A binder to this site on a gammaproteobacterial TIR domain-containing protein faced a mixed chemical problem. The largely helical surface set acidic side chains, which are costly to strip of water, beside aromatic and aliphatic ones, which gain from burial.

Target sequence: MYEKNESRVFISHSSKDKELIVNPMNSYFQANDIATWLDSYEIDYGDNIYLKVNEGIENSDVGLFVLTDNFFDSESGWPLSEFSTFFMEMMKSNKKVLMINAGVSPDKMHAMMKSYKYLTWNNSSALPEIANAVKRVLSA

Starting nanobody (VHH): QVQLVESGGGLVQAEGSLRLSCLVSGDYSSPAVLGWYRQAPGKQREFVARIIWRNITFYADSVRGRFTISKDNSKKTLYLQMGSLQPEDTAVYYCRLVYRGDYWGQGTQVTVSS

Residues were numbered sequentially along each chain, without an antibody numbering scheme. All structures and changes in binding were computed, and none was measured. Each mutant was made from, and compared with, the best design so far, termed the reference.

## Mutant 1: F58K

Scoring of F58K against the target placed its predicted binding below the reference. In CDR2, F58 had rested against target Y50, E82 and T85, whereas the mutant could not be placed reliably. Despite the nearby acid, lysine was probably a poor substitute for a broad ring. F58 was retained.

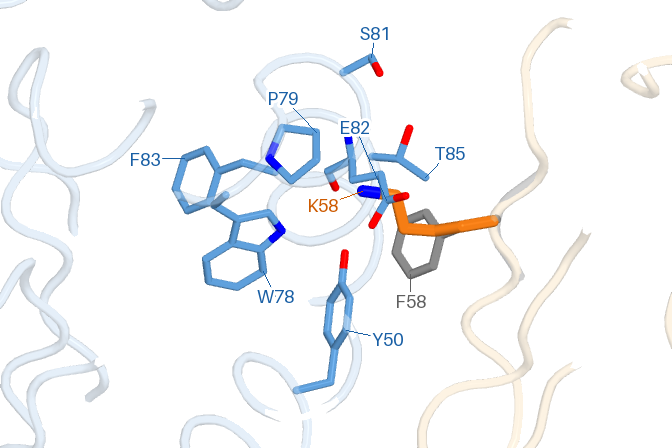
F58K overlaid on the earlier pose near target Y50, E82 and T85, with the old side chain gray, the new one orange and target residues blue. Dashes in these pictures mark polar contacts in a single prediction; the text goes by what most predictions agree on, which may be fewer bonds.

## Mutant 2: I52R

If tested, I52R in CDR2 would be expected to fall behind the reference. The isoleucine had contacted target Y50 and F86, and no dependable pose emerged with arginine. A long, charged side chain plausibly fitted badly against these rings. The mutation was dropped.

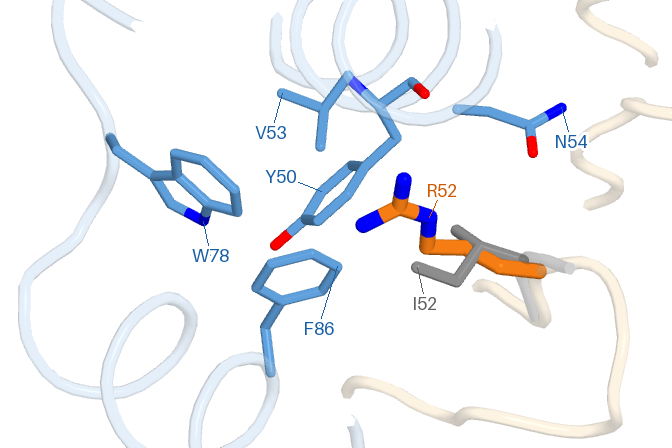
I52R superimposed on the earlier pose, with target Y50 and F86.

## Mutant 3: P31K

The CDR1 mutation P31K was classified as affinity-enhancing in the prediction. Proline had lain against target N54, while lysine only grazed L51 and N54, so direct contacts did not explain the gain. A freer backbone or added positive charge near an acidic surface may have helped. This mutant became the reference.

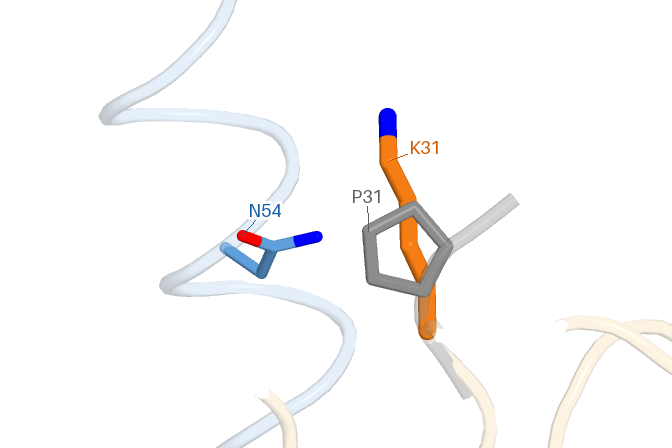
P31K beside target N54.

## Mutant 4: R50K

R50K in CDR2 was examined next, and modelled binding was enhanced. Arginine had formed salt bridges with target D47 and E82 and pressed against G46, D47 and Y50. Lysine kept both bridges without that packing, and binder I56 gained contact with target F86. The slimmer cation may have let the loop settle better. R50K was carried forward.

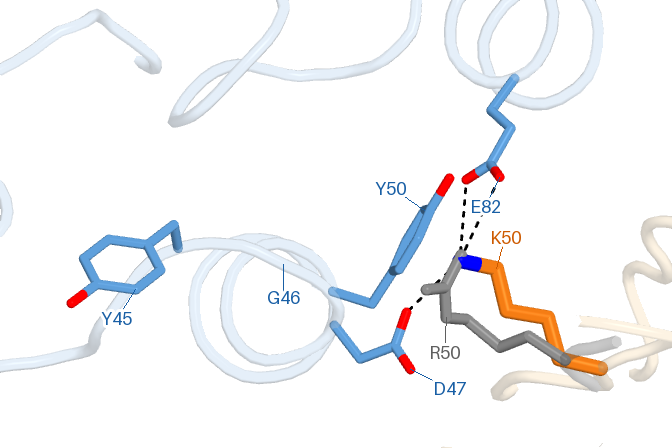
R50K with target G46, D47, Y50 and E82.

## Mutant 5: W53N and I56K

In the computational screen, the CDR2 pair W53N and I56K was predicted to weaken binding greatly. W53 had covered target Y50, V53, N54 and F86 and hydrogen-bonded to N54 and E58, while binder I56 had touched target F86 and E89. The mutant's placement was uncertain. Loss of hydrophobic surface was a likely cause, though neither mutation could be singled out. Both were discarded.

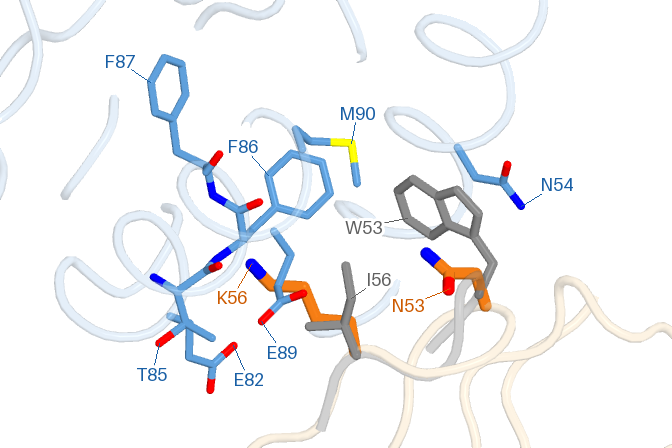
W53N and I56K mapped onto the earlier pose, near target N54, F86 and E89.

## Mutant 6: W53V and V98R

Scoring placed W53V with V98R far below the reference in predicted binding. Of the tryptophan's partners, valine retained only target N54. In CDR3, R98 preserved the valine's contact with target D47 and added a salt bridge to it, but binder R96 lost its own. The pair thus appeared to sacrifice aromatic packing while merely exchanging one ion pair for another. Neither mutation was kept.

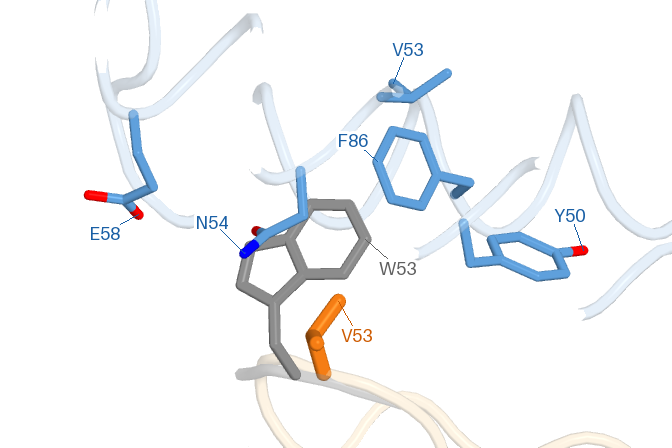
W53V with target Y50, V53, N54, E58 and F86.

## Mutant 7: I52G and I56L

In a test, I52G with I56L should trail the reference by a wide margin, according to the prediction. These CDR2 isoleucines had met target Y50 (from position 52) and F86 and E89 (from position 56), and the mutant yielded no trustworthy pose. Glycine may have left a cavity and loosened the loop, but its effect was not isolated. The reference stood.

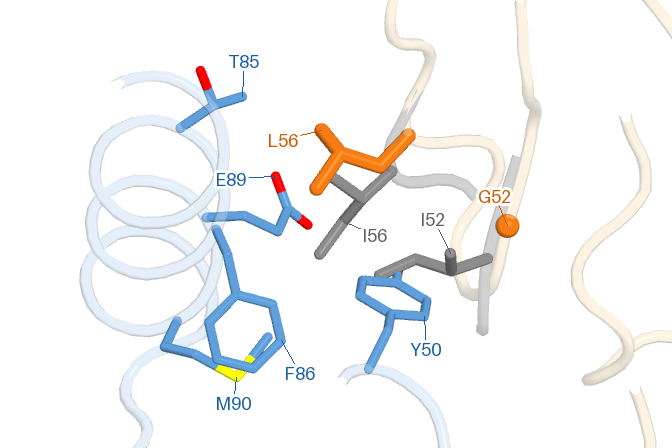
I52G and I56L near target Y50, F86 and E89.

## Mutant 8: K31P

The reversion K31P was computed to be strongly affinity-reducing. Lysine had only brushed target L51 and N54, yet restoring proline left the binding mode unresolved. The direction agreed with mutant 3, although such sparse contacts did not account for the size. K31 stayed.

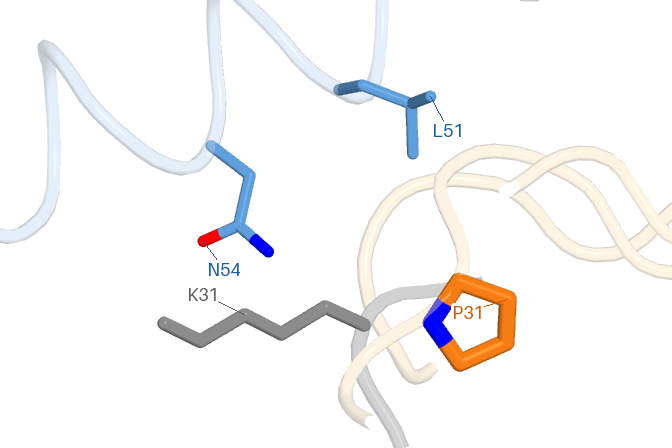
K31P overlaid on the earlier pose, beside target L51 and N54.

## Mutant 9: W53F and R54M

When W53F and R54M were examined together in CDR2, predicted binding improved. Phenylalanine kept the contacts with target Y50, N54 and F86, but lost V53 and both hydrogen bonds. Binder R54 had formed a salt bridge with target E58 and a hydrogen bond with S93; methionine instead lay against M90 and K95. Binder K31 took over the bridge to target E58. The pair seemingly extended nonpolar packing while keeping that acid paired, though credit could not be divided. Both mutations entered the reference.

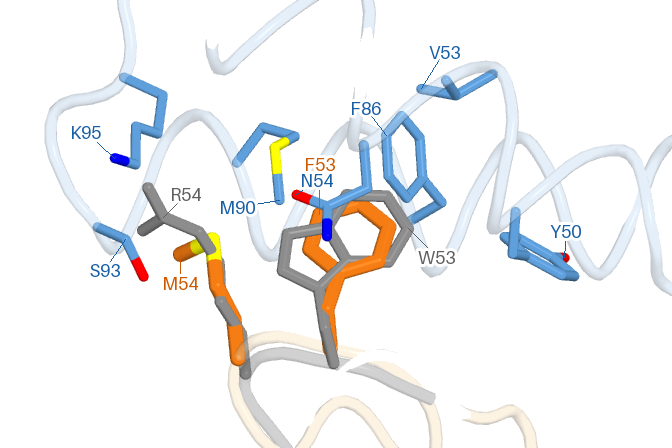
W53F and R54M with target Y50, N54, F86, M90, S93 and K95.

## Mutant 10: F53L

The screen predicted that F53L would weaken binding sharply. The binder's ring had spanned target Y50, N54 and F86, and leucine gave no reliable pose. Hydrophobicity alone therefore seemed insufficient at this position, where a flat aromatic face probably mattered. F53 was retained.

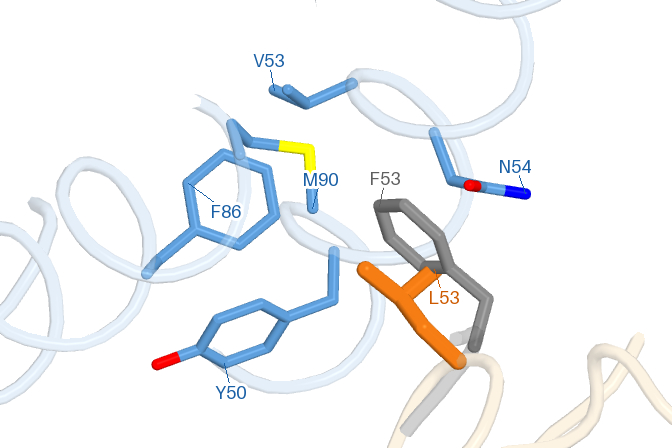
F53L near target Y50, N54 and F86.

## Mutant 11: I56L

Scoring of I56L alone put its expected binding below the reference. Leucine touched target F86 and E89 just as isoleucine had, leaving the loss unexplained by contacts. Isoleucine's β-branching may have better supported the CDR2 backbone. The mutation was not adopted.

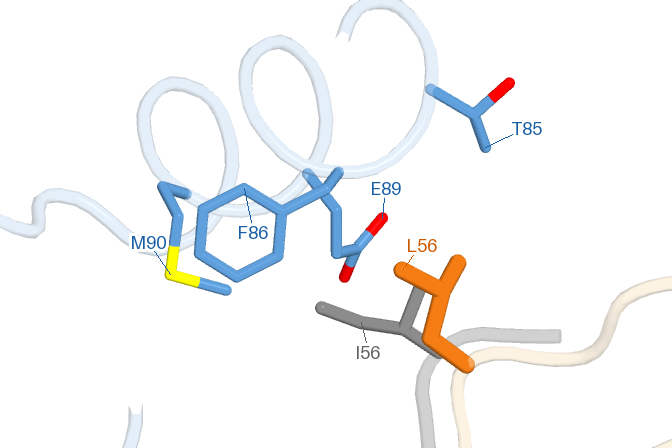
I56L against target F86 and E89.

## Mutant 12: I52L

If tested, I52L would be expected to finish far behind the reference. Leucine kept the contact with target Y50 and added F86. Elsewhere, binder K50 gained target Y50, while binder M54 lost target K95. The added contacts brought no net benefit, perhaps because the altered branching shifted CDR2. With the arginine result, this suggested a tight shape requirement, and I52 stayed.

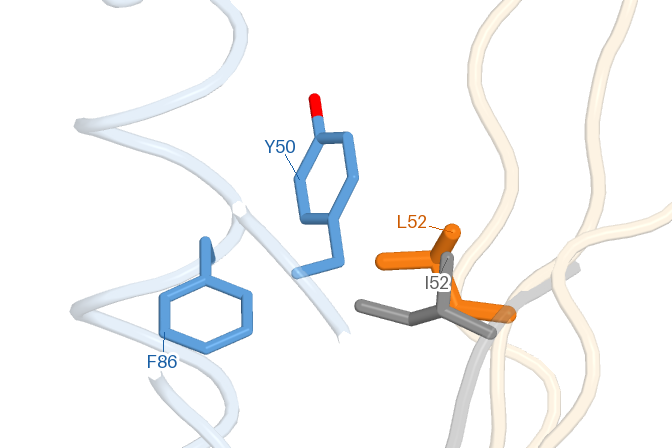
I52L with target Y50 and F86.

## Mutant 13: F53N

F53N was classified, by prediction, as strongly affinity-reducing. Asparagine still reached target N54 but lost Y50 and F86, presumably being too small and polar to cover their rings. The reference was unchanged.

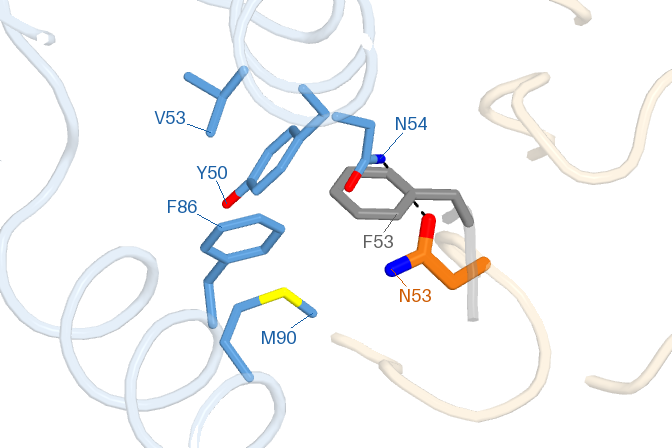
F53N with target Y50, N54 and F86.

## Mutant 14: R96K

R96K in CDR3 was examined, and computed binding was strengthened. Arginine had formed a salt bridge with target D47, which lysine scarcely reached, so the contacts offered no direct explanation. Because binder K50 already paired with that acid, a second bulky cation may have been dispensable. R96K was carried forward.

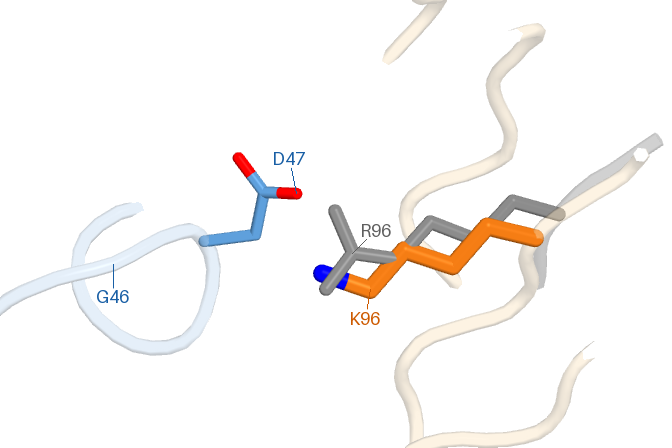
R96K near target G46 and D47.

## Mutant 15: F53R

In the screen, F53R was predicted to weaken binding substantially. Arginine kept target N54 and formed a salt bridge with E58, but gave up Y50 and F86. Binder K31 lost its bridge to target E58, while binder I52 gained target F86. As in mutant 6, a new ion pair apparently just displaced an existing one while aromatic packing was lost. F53 was retained.

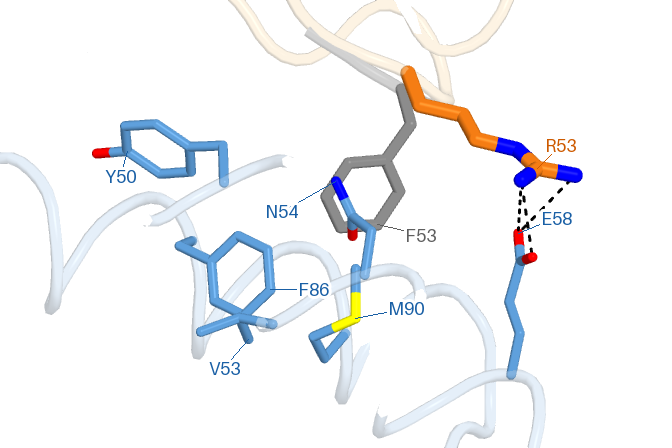
F53R with target Y50, N54, E58 and F86.

## Final design and site preferences

The best design was mutant 14, carrying P31K, R50K, W53F, R54M and R96K. It was predicted to bind far better than the starting nanobody, with a confidently modelled interface.

Final sequence: QVQLVESGGGLVQAEGSLRLSCLVSGDYSSKAVLGWYRQAPGKQREFVAKIIFMNITFYADSVRGRFTISKDNSKKTLYLQMGSLQPEDTAVYYCKLVYRGDYWGQGTQVTVSS

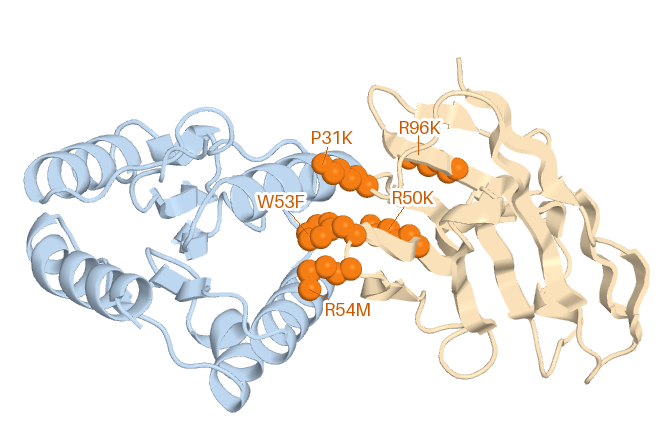
The final complex, with the target pale blue, the binder pale orange and side chains differing from the start as orange spheres.

The predictions favored a largely hydrophobic CDR2 over target Y50 and F86. Binder position 53 called for an aromatic ring, and position 58 preferred phenylalanine to lysine. Isoleucine was favored at 52 and 56, even over leucine. Binder M54 extended this surface to target M90 and K95, although it was only assessed together with F53.

Around this core, the predictions favored binder K50 bridging target D47 and E82, binder K31 paired with target E58, and lysine over arginine at 96. Binder V33 and V98 supplied nonpolar contacts to target D47. They argued against proline at 31, charged replacements at 52, 53 or 58, and trading aromatic packing for a salt bridge to an acid that already had a partner.